Ranking nanobody variants against bacterial ribosomal protein bS20

The most distinctive residue at this site was an arginine on a target helix, which met CDR1, CDR2 and the framework of the starting nanobody at once. The target was bS20, an RNA-binding protein of the small bacterial ribosomal subunit. All structures and binding changes here were computed, and none was confirmed by measurement.

Target sequence: MPRIKSQIARLKTNQRDNVVNKTRKSQLKTAIKKFEAVLATNNKDEILKATKQVESVIDSTARTGTIHRNKASRTKSRIQKQINKIMGAK

Starting nanobody: EVQLVESGGGVVQPGRSLRLSCAASGFILGLYRMHWVRQAPGKGLEWIGNIKDDGTTNYNPSLKSLVTISRDDSTNTLYLQMNSLRAEDTAIYYCARDNDIMNQDPDWDPDADSWGKGTLVTVSS

A model of the two together, with the target as the first chain:
């Protein structure tokens, strides 16, 4: 095992080699952050629109093999649960 | 706005247990890899462990038998359970959000982009 104490010192300087998937990883991350910002507005119509957009990116990311289909399913499920809490019962 | 707020710290006697909370707002906690980190007085930061979006946990081997990390997605809250506390566990405890939504980076190589203010735990006899 690498020394664990040095791990936190590297949090700000993490050097990962993800070049092959960099563009798609960045696109997914961006889509999720955009969706989270729209959730904060509590605007039902905008949330529904943003949901379709982020699910499309999630599905595309899985289709290209950048993430496993099980992760895509988990991610969509958690997004839907959050939407249900905002839209349905609060 | 992303916020992480730790709570549950305080003064506790050796041998006791303590549960820390990290309340998250501005993001869906369960989509991210989350870490607990501590800093003892006069020392550097020490990684305690993490929890991934799929619920898998990983721990610093030196703390593995003493700590448990869990998450409640319904309350958007991260937890650290600490047992058999010792004087050397006195520290400020932080939660941190990792930017690794893909869950493809090594567990011991975090890329944290958000941190809480910390909660102080003092273990004193």

Numbering runs sequentially along each chain, with no antibody scheme, which makes that arginine target Arg78. Every mutation was in the binder, and each candidate was built on the best design so far and compared with it.

1. With D105E and D111S in place, predicted binding stayed about level. In CDR3, Asp105 had only grazed target Lys25, and Glu105 found no lasting partner, nor did either residue at position 111. The pose shifted and binder Asp109 lost its salt bridge to target Arg10, apparently at little cost. The starting design stayed.

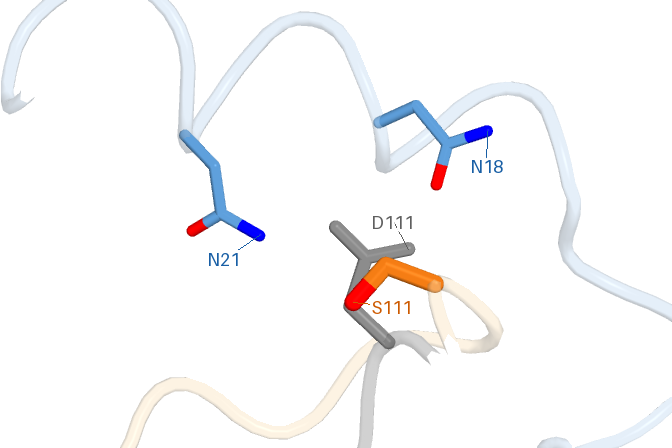
D111S near target Asn18 and Asn21, with the old binder laid onto the new pose, the old side chain gray, the new one orange and target residues blue. Each close-up shows one of several predicted models, with close polar atoms joined by dashes; a bond that most other predictions lack is treated as absent in the text.

2. Relative to the best design so far, N99R with D111R was predicted to leave complex formation largely unaffected. Neither CDR3 arginine took hold: position 99 lost a faint contact with target Lys29, and Arg111 merely brushed target Arg10, Gln15 and Asp17. In the shifted pose, binder Met102 traded target Lys25 and Ile67 for Ile32 and Lys71. Neither mutation was kept.

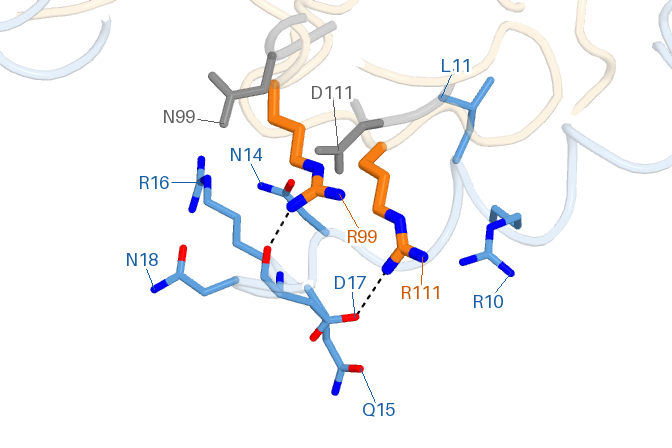
D111R and N99R, with target residues including Arg10, Gln15 and Asp17.

3. Honestly, the R97D mutant looked like a large step backward in the prediction. Arg97, at the base of CDR3, had sat near target Lys33, so reversing its charge might have relieved a repulsion. Instead, the nanobody could no longer be placed reliably. The contacts did not explain this, though an arginine here often supports the CDR3 loop. Arg97 stayed.

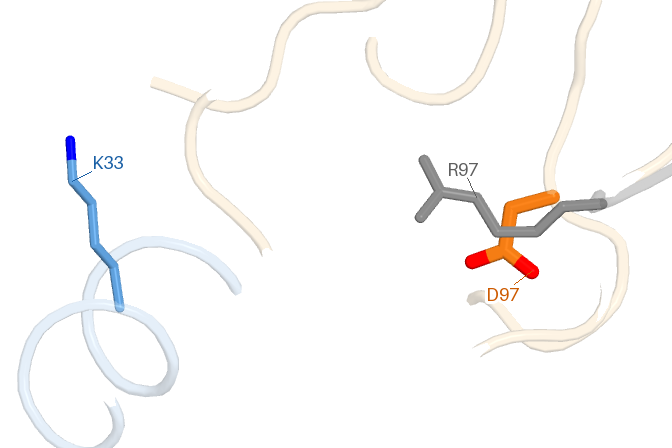
R97D, shown with target Lys33.

4. For the M102Q and P110I variant, computed affinity held roughly steady. In CDR3, Met102 had rested against target Lys25, Leu28, Thr66 and Ile67, whereas the more polar glutamine kept only Ile67. As the pose moved, Ile110 reached target Ile4, where the proline had had no regular partner. A loss and a gain may have cancelled, and the pair was set aside.

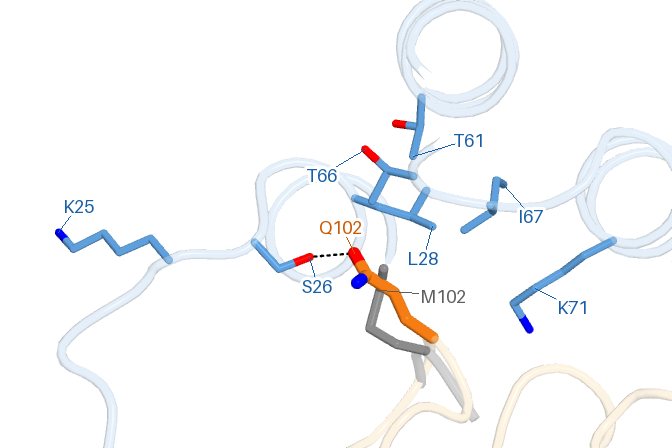
M102Q among target residues including Lys25, Leu28, Thr66 and Ile67.

5. In the presence of I101E and D109W, modelled binding appeared about the same. CDR3 Ile101 had packed against target Lys29 and Ile32 and made a backbone hydrogen bond to Lys71, while glutamate only skimmed the lysines. Trp109 gave up the salt bridge to target Arg10 and found nothing in return. The contacts did not explain why these losses were tolerated. Neither mutation was carried forward.

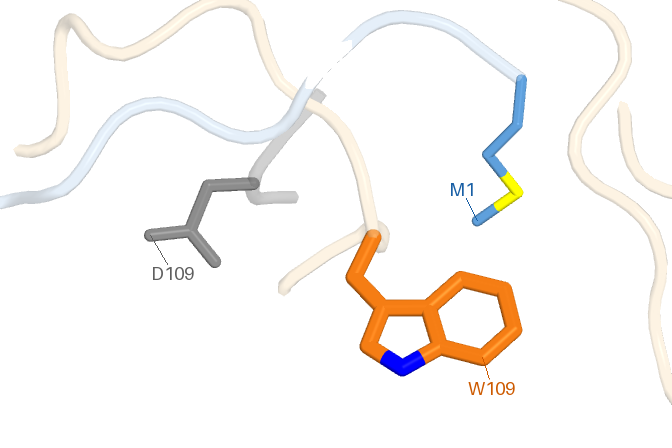
D109W and target Met1, with the old binder laid onto the new pose.

6. Next came Y32I with D107G, and predicted binding deteriorated sharply. Tyr32 in CDR1 had both leaned on target Glu36 and hydrogen-bonded to it, and an isoleucine side chain cannot make that bond. Asp107 in CDR3 had had no stable contact, although glycine could have loosened the loop. No trustworthy pose emerged, and both were dropped.

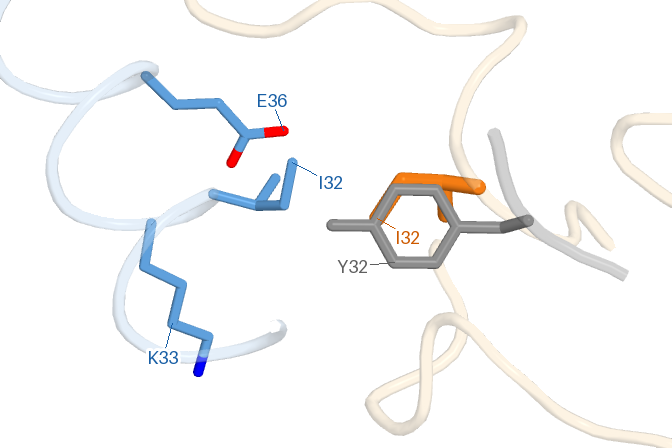
Y32I, shown with target Ile32, Lys33 and Glu36.

7. With Y32F and D111Y in place, computed binding fell steeply, again without a reliable pose. Phenylalanine kept the ring but lacked the hydroxyl for bonding to target Glu36. Since binder position 111 had already tolerated serine and arginine, the missing hydroxyl was the likelier cause, though it was never tested alone. The starting design remained the best so far.

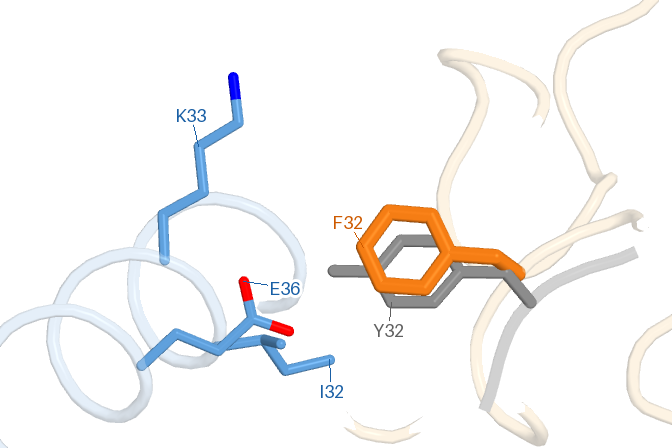
Y32F, shown with target Ile32, Lys33 and Glu36.

8. Relative to the best design so far, M102L was predicted to favor complex formation. Methionine had touched target Lys25, Leu28, Thr66 and Ile67, while leucine settled against Leu28 and Thr75 in a shifted pose. Binder Asp105 gained a salt bridge to target Lys29, although those to target Arg74 and Arg10 were lost. The less flexible, branched side chain plausibly suited this largely nonpolar patch. M102L was carried forward.

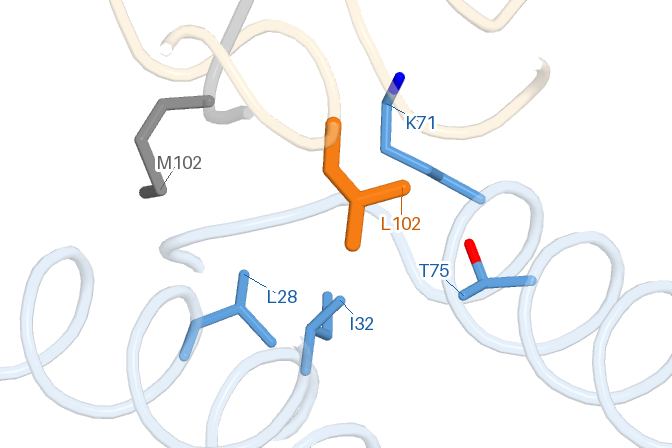
M102L with target Leu28, Ile32, Lys71 and Thr75, the old binder laid onto the new pose.

9. The I101Y and D113V mutant looked like a large improvement in predicted binding. Ile101 had lain against target Lys29, Ile32 and Lys33. Tyrosine reached from target Leu28 and Ile32 across to Lys71 and Thr75, hydrogen-bonding to Thr75 and, through the backbone, to Lys71. Position 113 in CDR3 lost only a glancing contact with target Lys33, and the new pose restored the salt bridge from binder Asp53 to target Arg74. A ring spanning both helices was the likely reason, but the mutations were not separated. Both were kept.

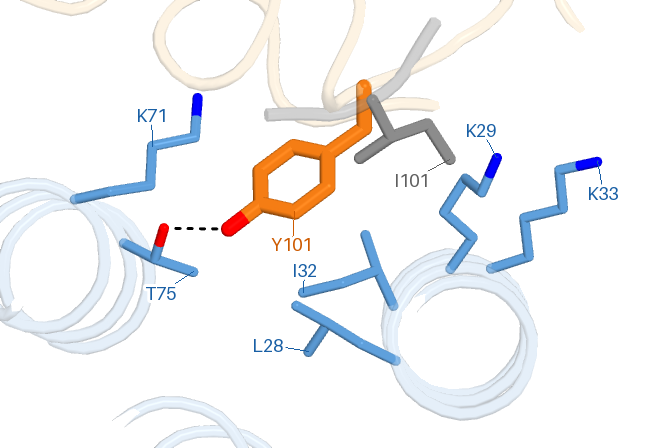
I101Y among target Leu28, Lys29, Ile32, Lys33, Lys71 and Thr75.

10. For the G26Y and W108Q variant, expected affinity dropped a long way. Gly26 in CDR1 had hardly touched target Glu36, and tyrosine now lay against Ala40. In CDR3, Trp108 had no steady partner by this stage, and glutamine only brushed target Lys5. The pose moved, and packing was lost between binder Ile28 and target Glu36 and between binder Leu102 and target Leu28. New contacts at the edge apparently could not pay for a disturbed center, and the pair was discarded.

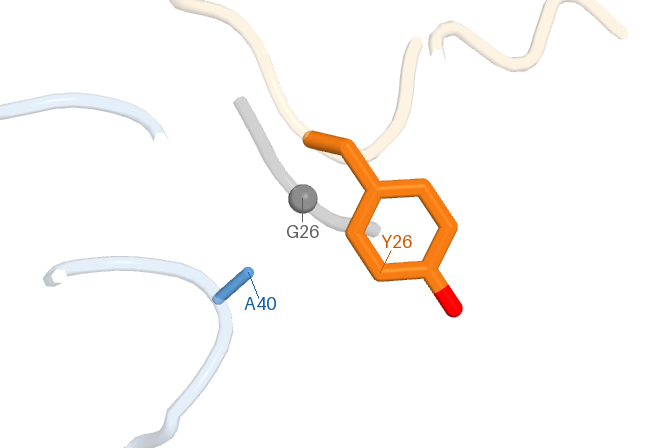
G26Y, shown with target Ala40.

11. In the presence of I28S and D53Q, modelled binding appeared greatly diminished, with no dependable pose. Ile28 in CDR1 had nestled among target Phe35, Glu36, Leu39, Ile79 and Gln82, and serine was probably too small and polar for that pocket. Asp53 in CDR2 had formed salt bridges with target Lys71 and Arg74, which neutral glutamine cannot do. Either loss might have been enough, and neither mutation was kept.

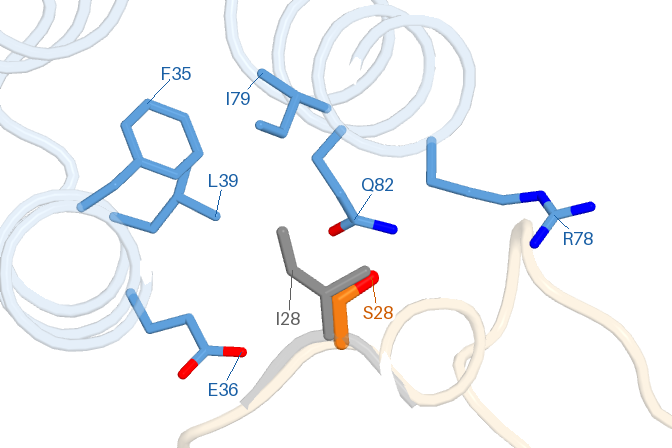
I28S laid onto the earlier design's pose, with target residues including Phe35, Leu39, Ile79 and Gln82.

12. For D54G with Y101P, predicted binding deteriorated badly. Proline kept the backbone hydrogen bond to target Lys71 and touched Lys29, but lost the tyrosine's hold on Leu28, Ile32 and Thr75. In CDR2, Asp54 had rested on target Arg74, which glycine scarcely reached. This fitted an important role for Tyr101 without isolating it. Both mutations were rejected.

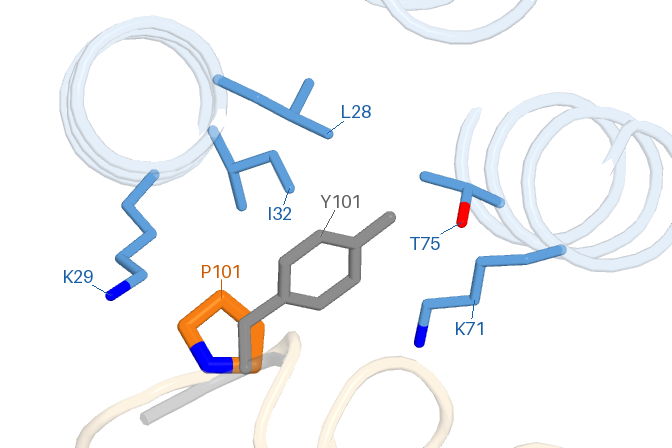
Y101P among target Leu28, Lys29, Ile32, Lys71 and Thr75.

13. With I28N and L102H in place, computed binding fell heavily, and no convincing pose was found. Asparagine put a polar amide where binder Ile28 had met target Phe35, Leu39 and Ile79. Histidine replaced a leucine that by now lay against target Lys25, Leu28, Lys29 and Ile67. Making both hydrophobic anchors polar probably caused the fall, and the candidate was dropped.

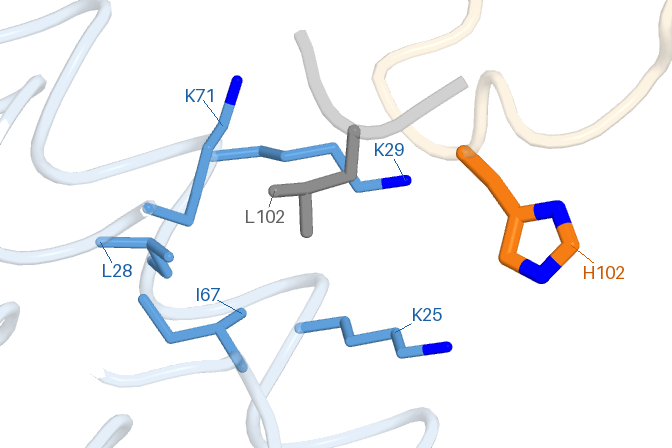
L102H laid onto the earlier design's pose, with target Lys25, Leu28, Lys29, Ile67 and Lys71.

14. Relative to the best design so far, L102V was predicted to strongly disfavor complex formation. The shorter valine still met target Lys25, Leu28 and Lys29 but missed Ile67, and in the shifted pose binder Ile28 lost target Ile79. Earlier candidates had lost Ile67 without penalty, so reach alone was an incomplete explanation. Branching closer to the backbone may also have altered how the loop sat. Leu102 stayed.

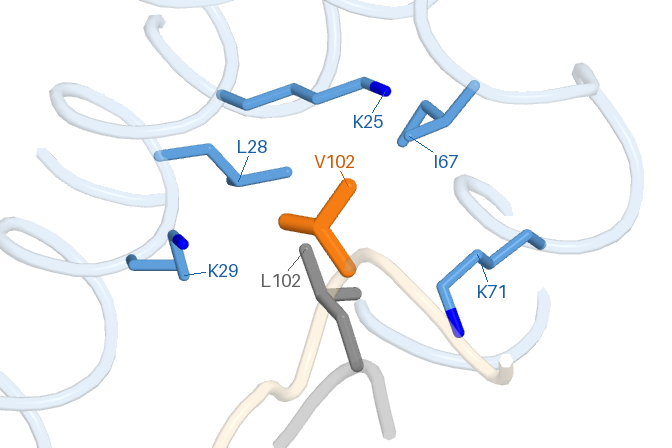
L102V among target Lys25, Leu28, Lys29, Ile67 and Lys71.

15. Honestly, the L102Y and P106L mutant looked like a big setback in modelled binding. Tyrosine kept the leucine's contacts with target Lys25, Leu28 and Ile67 and added a hydrogen bond to the Lys25 backbone. However, target Lys29 lost both that position's packing and its salt bridge to binder Asp100, and binder Leu31 came off target Ile32. Leu106 only grazed target Ile4. The ring may have been too bulky, or the noncontacting proline may have shaped CDR3. Neither change was kept.

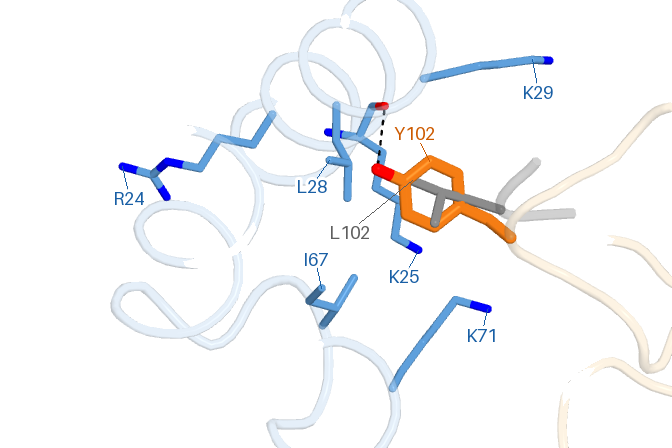
L102Y among target residues including Lys25, Leu28, Lys29 and Ile67.

16. For the L31I and Q104E variant, predicted affinity rose. Ile31 in CDR1 kept the leucine's packing against target Ile32, Thr75 and Arg78 and added a backbone hydrogen bond to Lys71, while binder Asp53 gained packing against target Arg74. Position 104 in CDR3 had no lasting contact before or after, though extra negative charge might have suited this basic target. The credit could not be divided, and both were kept.

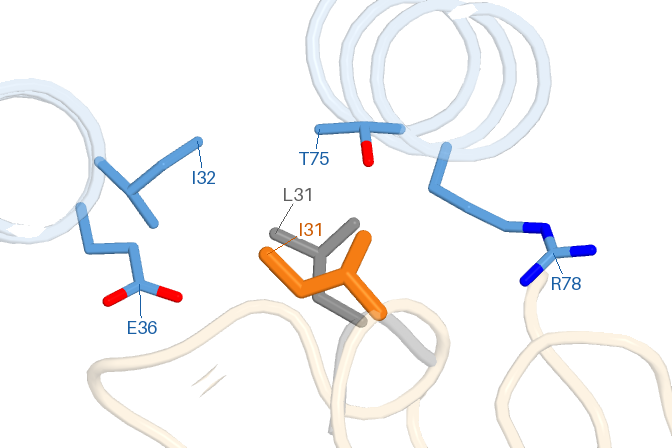
L31I among target Ile32, Glu36, Thr75 and Arg78.

The best design overall carried L31I, I101Y, M102L, Q104E and D113V. It was predicted to bind far better than the start, with a confidently modelled interface.

Final nanobody: EVQLVESGGGVVQPGRSLRLSCAASGFILGIYRMHWVRQAPGKGLEWIGNIKDDGTTNYNPSLKSLVTISRDDSTNTLYLQMNSLRAEDTAIYYCARDNDYLNEDPDWDPDAVSWGKGTLVTVSS

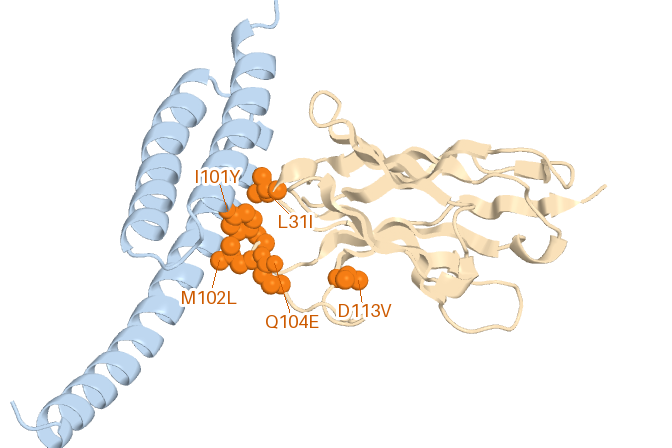
The whole final complex, with the target pale blue, the binder pale orange and the side chains that differ from the start as orange spheres.

The predictions favored a binder with well-fitted hydrophobic side chains on the target's helices and acidic residues around them. In CDR1, that meant Ile28 against target Phe35, Leu39 and Ile79, Ile31 against target Ile32 and Thr75, and Tyr32 offering its hydroxyl to target Glu36. In CDR3, it meant Tyr101 reaching target Thr75 and a leucine at position 102, the preference best supported by single mutations. Binder Asp53, Asp73 and Asp100 supplied the charge, pairing respectively with target Lys71 and Arg74, Arg78 and Lys81, and Lys29.

The predictions argued directly against valine at binder position 102 and aspartate at 97. From paired mutations, they also argued against polar residues at 28, rings at 26 or 102, proline at 101, and removing the Tyr32 hydroxyl or the Asp53 charge. Candidates that added contacts near the target's N terminus brought no predicted gain.